# Substitutions in a minibinder against an archaeal 8-oxo-dGTP diphosphatase

Target, 8-oxo-dGTP diphosphatase from Candidatus Woesearchaeota archaeon (possibly one domain of it): MPHRNVSIVIFYTGDGKLLLQDRKGIAKFGEDYDFFGGGIEEGEGPRQAILRELKEELDYVPHDLKFFKRFEFKIDANDSRTEYVFMSKSPKMGSIKVLEGKAAKLFTVQEALKLKLFPHDEDIIREFARAKGFLLQ

Starting 64-residue minibinder: MSRTEGMTPRERRRYEAENFFRHSVKDLAAHVAANPGAGIEDEKTRSLLLMLLDAVEQLAKALA

Folding the sequences together gives this model.
Amino acid sequence: MPHRNVSIVIFYTGDGKLLLQDRKGIAKFGEDYDFFGGGIEEGEGPRQAILRELKEELDYVPHDLKFFKRFEFKIDANDSRTEYVFMSKSPKMGSIKVLEGKAAKLFTVQEALKLKLFPHDEDIIREFARAKGFLLQ
Amino acid sequence: MSRTEGMTPRERRRYEAENFFRHSVKDLAAHVAANPGAGIEDEKTRSLLLMLLDAVEQLAKALA
């Protein structure tokens, strides 16, 4: 059974918004939005992986990257993932170059939960919002 | 060829747990070495410690 190890980052603002990547045109599961991140490569740790992915996707190095939580997901009978989830304050939109996907956009948690998201992103968002005290409704 | 190709789920879990542990130790050690005055009040130190604690838990489960 194929299994992927991935690192992702939740970019957030002080007023409870999340920065998500527009995936329309490059989606793997029909998702419109997803977190930034990607697969962990051979010999690489989860933190090194997300830092590499952010350089590749945004040409950006966060100064406050913190570990949030590790999740195990089964997407379907043939696809499972370990997701190492990090968090960082969102960069200002003018300070990044989105090199993959259409653009990055900010959403409140409530708006994000209404989006067509990559599988299980809803679960991650809900847990993060509870941990940060962000409004879920 | 992926390191985990052909592994059983149990072998994969152990390999992942060992990798997560090894890198968590390395990341914390590097941060401490570069920041000798940093203690638990430093958010990066706390974050790396939380990562290491989760890695230790996963390694313990994989060895059980």

The site on the target comprised strand residues (His3, Asn5, Lys66, Phe67, Arg70, Tyr84, Phe86), loop residues (Glu42 to Gly45, Leu65) and a helical stretch (Pro46 to Gln48). The binder met it with two helices and an N-terminal loop. Its first helix lay against the target's Asn5, Glu44 to Pro46, and Tyr84, while its second crossed Lys66, Phe67 and Arg70.

Every structure and effect on binding here was a computational call, not a measurement. Each mutant was made from, and compared with, the working design, meaning the best design up to that point.

## 1. Leu48Ala

The binder bearing Leu48Ala was predicted to stick to the target far less well than the starting design, and was dropped. Leu48, in the second helix, had only grazed the target's Arg47, yet the alanine mutant could not be placed reliably. So faint a contact did not explain the loss. The leucine may have supported the binder's own helix packing.

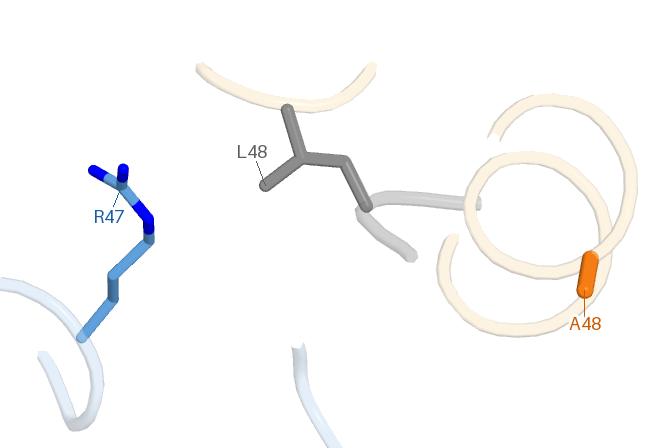
Leu48Ala overlaid on the earlier pose near target Arg47, with the old side chain gray, the new one orange and target residues blue. Dashes in these pictures mark polar contacts in a single prediction; only those that persist from model to model count as bonds in the text.

## 2. Phe20Tyr

Computed against the working design, Phe20Tyr was positive for binding and was carried forward. Both rings, projecting from the first helix, rested against the target's Pro46, Arg70 and Tyr84. Tyrosine's hydroxyl may have suited this partly polar patch, although no new hydrogen bond appeared. The gain came despite the loss of a hydrogen bond between binder Asp27 and target Gln48.

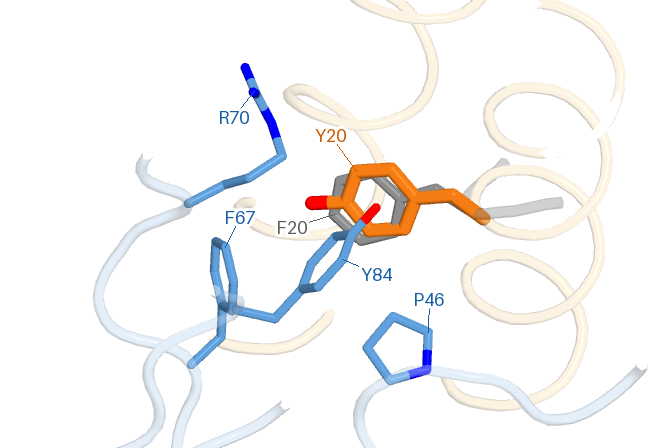
Phe20Tyr with target Pro46, Phe67, Arg70 and Tyr84.

## 3. Glu43Ile

Glu43Ile appeared detrimental to predicted binding and was not kept. Glu43, in the second helix, had formed a salt bridge with the target's Lys66. Isoleucine still touched that lysine but could not pair with its charge, and nonpolar contact was apparently a poor replacement.

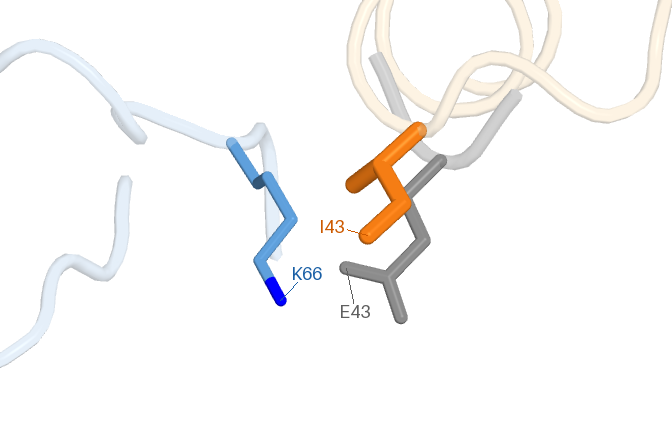
Glu43Ile with target Lys66.

## 4. Ser47Ile

The binder with Ser47Ile was expected to bind far less avidly than the working design, and was discarded. Ser47, in the second helix, had sat against the target's Lys66 and hydrogen-bonded to the backbone of Phe67. The mutant adopted a different pose, with the isoleucine among target Asn5, Ile40, Pro46 and Tyr84. A side chain branched at its β-carbon may have fitted poorly so close to the target's strand.

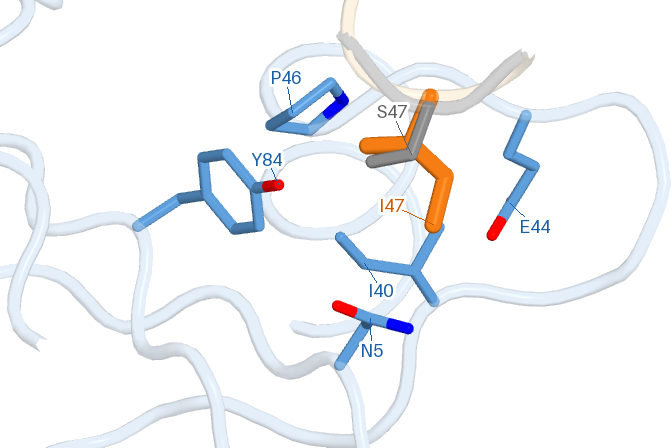
Ser47Ile with target Asn5, Ile40, Glu44, Pro46 and Tyr84, the old binder overlaid on the new pose.

## 5. Glu43Gln

I'd call Glu43Gln a heavy loser for predicted binding, and it was set aside. Glutamine kept the size of glutamate but lacked the charge behind the salt bridge to the target's Lys66, and no dependable pose emerged. Together with the isoleucine result, this suggested that negative charge mattered here. The contacts did not show why glutamine fared worse than isoleucine.

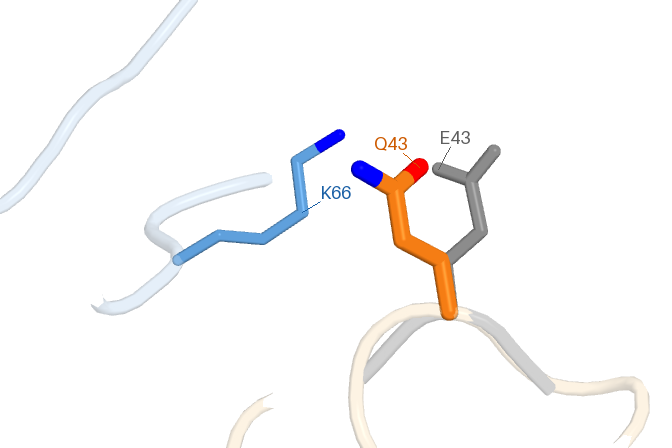
Glu43Gln overlaid on the earlier pose, with target Lys66.

## 6. Glu16Gln

The binder bearing Glu16Gln was predicted to stick about as well as the working design, which stayed unchanged. Glu16, in the first helix, had hydrogen-bonded to the target's Asn5. Glutamine remained against Asn5 without that bond, so neither the charge nor the bond seemed essential.

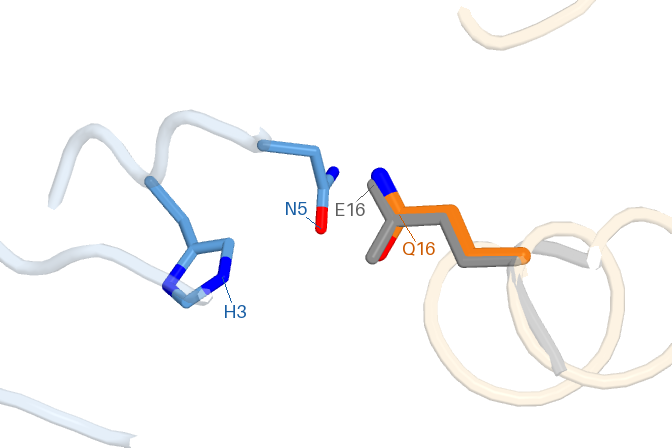
Glu16Gln with target His3 and Asn5.

## 7. Val56Ala

The computed outcome for Val56Ala was positive for binding, and it joined Tyr20 in the working design. Neither residue at this second-helix position made consistent contact with the target, so the interface offered no explanation. Alanine favors helices more than valine does and may have steadied the binder's fold.

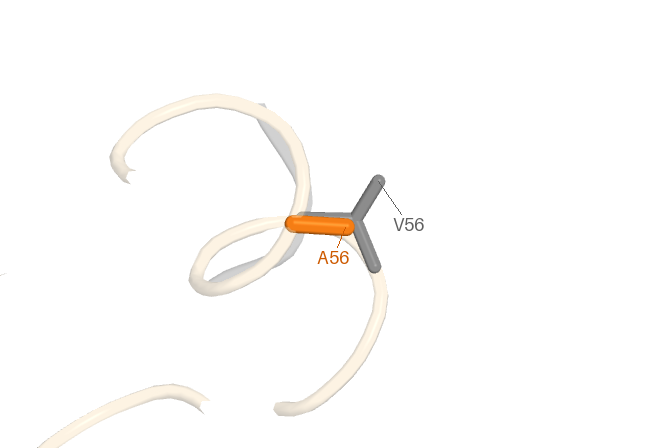
Val56Ala, with no target residue close enough to be drawn.

## 8. Tyr20Gly

Tyr20Gly appeared severely detrimental to predicted binding, and tyrosine was retained. Glycine removed the ring that had covered the target's Pro46, Arg70 and Tyr84, and the mutant had no convincing placement. Since both phenylalanine and tyrosine had occupied this patch, an aromatic ring was probably an anchor. Glycine's flexibility may also have weakened the first helix.

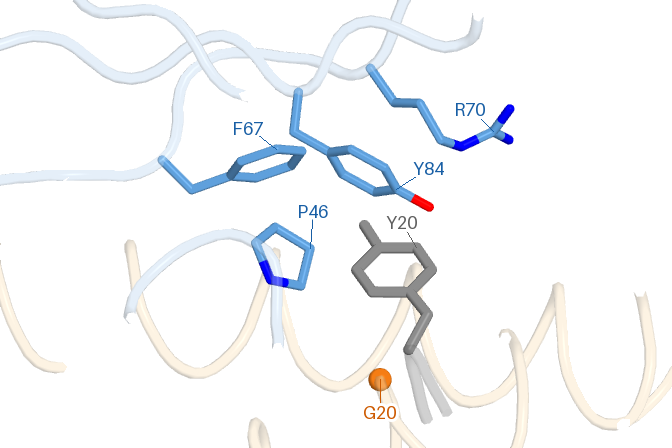
Tyr20Gly with target Pro46, Phe67, Arg70 and Tyr84.

## 9. His23Thr

The binder with His23Thr was expected to bind much less avidly than the working design, and was rejected. From the first helix, His23 had lain along the target's Glu44 and Gly45, hydrogen-bonding to the Gly43 backbone and to Gln48. In the mutant the pose shifted, bringing threonine against target Phe67 and Arg70. Binder Arg3 lost its backbone hydrogen bond with target Glu42, and binder Gln58 lost its bond to Arg70. Threonine was probably too short to hold the target's loop as the imidazole ring had.

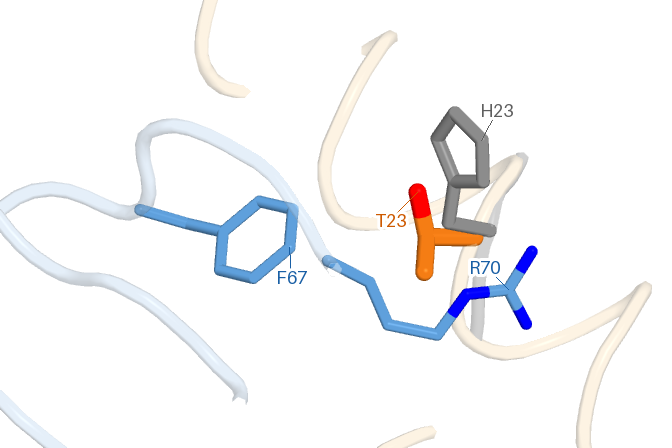
His23Thr with target Phe67 and Arg70, the old binder overlaid on the new pose.

## 10. Gln58Leu

I'd call Gln58Leu a major loser for modelled binding, so glutamine stayed. Gln58, late in the second helix, had both leaned on the target's Arg70 and hydrogen-bonded to it. With leucine, the binder's position became uncertain. A hydrocarbon side chain cannot accept a hydrogen bond from arginine, which plausibly accounted for the loss.

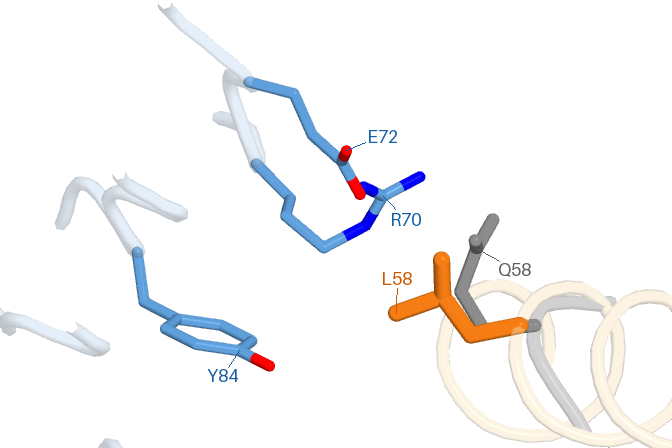
Gln58Leu overlaid on the earlier pose, with target Arg70, Glu72 and Tyr84.

## 11. Glu16Asp

The binder bearing Glu16Asp was predicted to stick better than the working design, and replaced it. Aspartate preserved the hydrogen bond to the target's Asn5, while binder His23 lost its bond to target Gln48. Because glutamine had been neutral here, length seemed more relevant than charge alone. The shorter side chain may have reached Asn5 with less flexibility to give up.

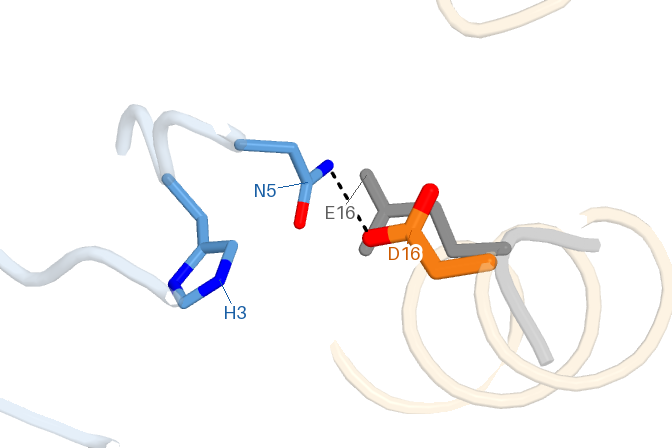
Glu16Asp with target His3 and Asn5.

## 12. Met51Ile

Computed against the working design, Met51Ile was strongly negative for binding and was not adopted. Met51, midway along the second helix, had nestled against the target's Phe67 and Phe86. The isoleucine mutant yielded no trustworthy pose. Hydrophobicity alone was apparently insufficient, and methionine's long, flexible chain probably fitted these rings better than a shorter, branched one.

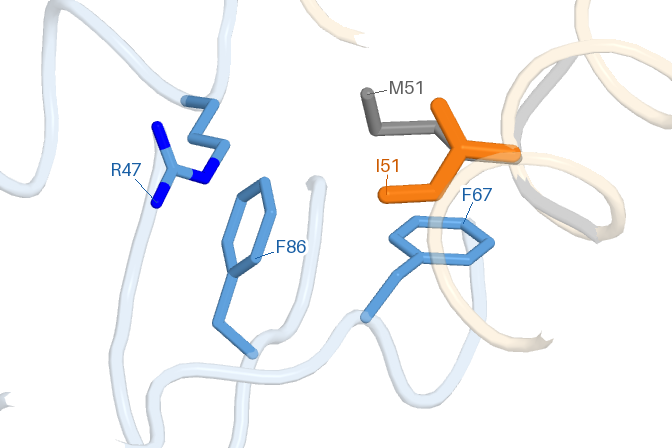
Met51Ile overlaid on the earlier pose, with target Arg47, Phe67 and Phe86.

## 13. Lys44Asp

Lys44Asp appeared beneficial to predicted binding and entered the working design. Lys44, in the second helix, had held a positive charge near the target's Arg47. Aspartate removed that pairing of like charges and formed a salt bridge with target Lys66. Relief of repulsion and the new attraction could both have contributed on this basic part of the surface.

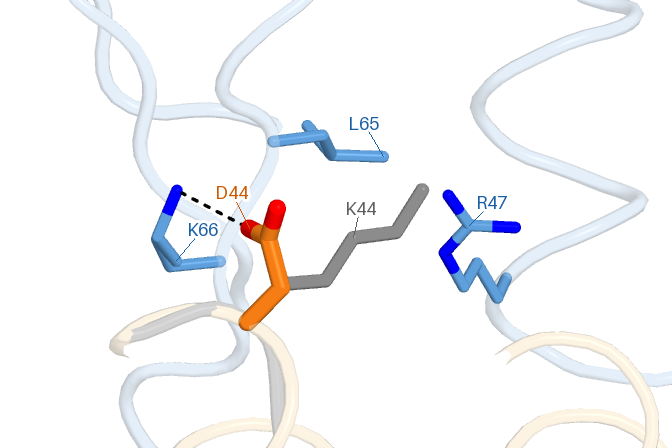
Lys44Asp with target Arg47, Leu65 and Lys66.

## 14. Glu43Asp

The binder with Glu43Asp was expected to bind about as avidly as the working design, so glutamate stayed. With binder Asp44 now paired to the target's Lys66, Glu43 only brushed that lysine, as did its replacement. Unlike isoleucine and glutamine, aspartate kept the negative charge. Its tolerance could have reflected either that charge or the reduced role of position 43.

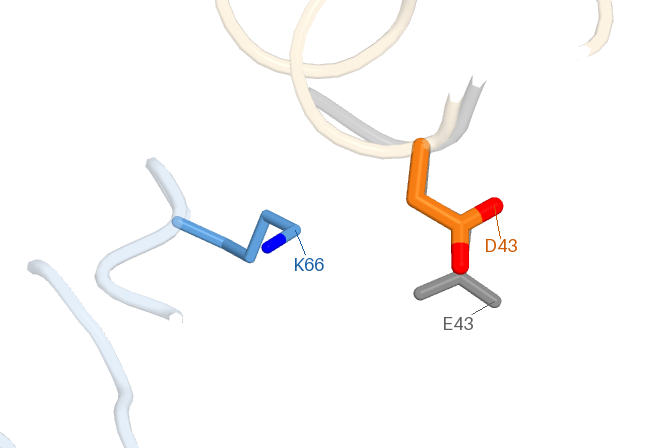
Glu43Asp with target Lys66.

## 15. Ser47Tyr

I'd call Ser47Tyr roughly neutral for predicted binding, and it was not carried forward. Tyrosine gave up serine's hydrogen bond to the target's Phe67 backbone, but kept contact with Lys66 and reached Met87. Binder Glu43 also settled against Lys66, and these added contacts may have offset the lost bond. Neither bulk nor loss of that bond therefore seemed enough to explain the earlier isoleucine result. Branching remained a candidate, though the two mutants came from different working designs.

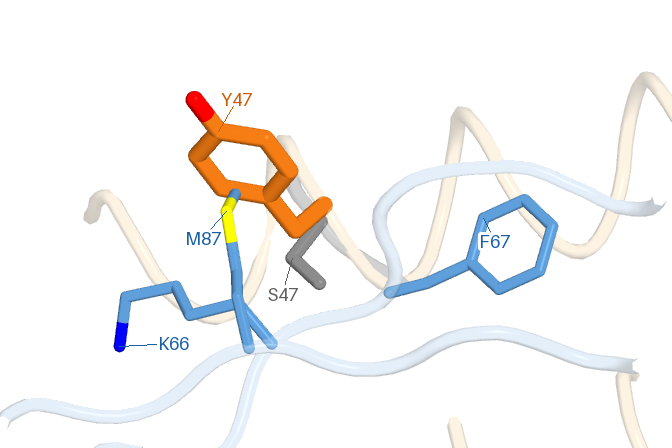
Ser47Tyr with target Lys66, Phe67 and Met87.

## 16. Asp27His

The binder bearing Asp27His was predicted to stick less well than the working design, and was left behind. Both side chains at this first-helix position lay against the target's Arg47, and in the mutant binder Glu43 gained contact with target Lys66. The contacts alone did not explain the decline, but a negative charge probably suited the neighboring arginine better than a largely neutral histidine.

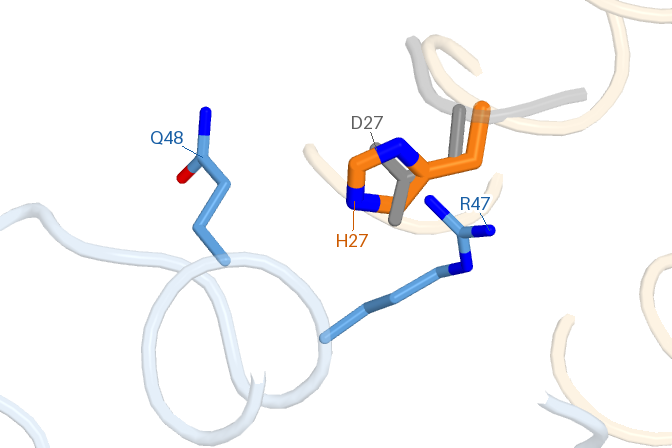
Asp27His with target Arg47 and Gln48.

## The final design and what the target wants

The best design overall combined Glu16Asp/Phe20Tyr/Lys44Asp/Val56Ala. It was predicted to bind far better than the starting design, with a confidently modelled interface.

Final sequence: MSRTEGMTPRERRRYDAENYFRHSVKDLAAHVAANPGAGIEDEDTRSLLLMLLDAAEQLAKALA

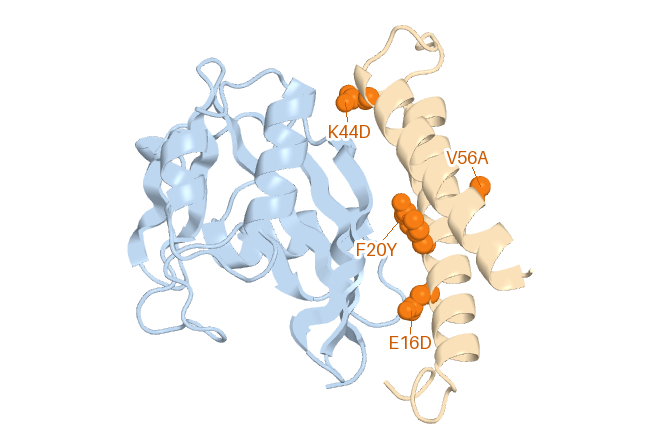
The whole final complex, with the target pale blue, the binder pale orange and the side chains that differ from the start as orange spheres.

On the binder's first helix, the predictions favored an aromatic ring at position 20, preferably tyrosine, over the target's Pro46, Arg70 and Tyr84. They also favored histidine at 23 along the target's Gly43 to Gly45 loop, and a short aspartate at 16 facing Asn5. Binder Arg3 and Asn19 hydrogen-bonded to target Glu42 and Glu44, respectively, but were never varied.

On the second helix, they favored methionine at 51 against the target's Phe67 and Phe86, and serine or tyrosine at 47 beside Lys66. Leucine was preferred at 48 and alanine at 56, despite little or no target contact.

The target's basic residues favored acidic or polar partners: binder Asp27 by Arg47, Asp44 and a neighboring acid at 43 by Lys66, and Gln58 by Arg70. Binder Asp54 also formed a salt bridge with Arg70, though it went untested.

The predictions argued against a positive charge at binder position 44, removing the negative charge at 27 or 43, and placing leucine at 58. They also disfavored stripping the ring from 20, shrinking 48 to alanine, and the β-branched replacements tried at 23, 47 and 51.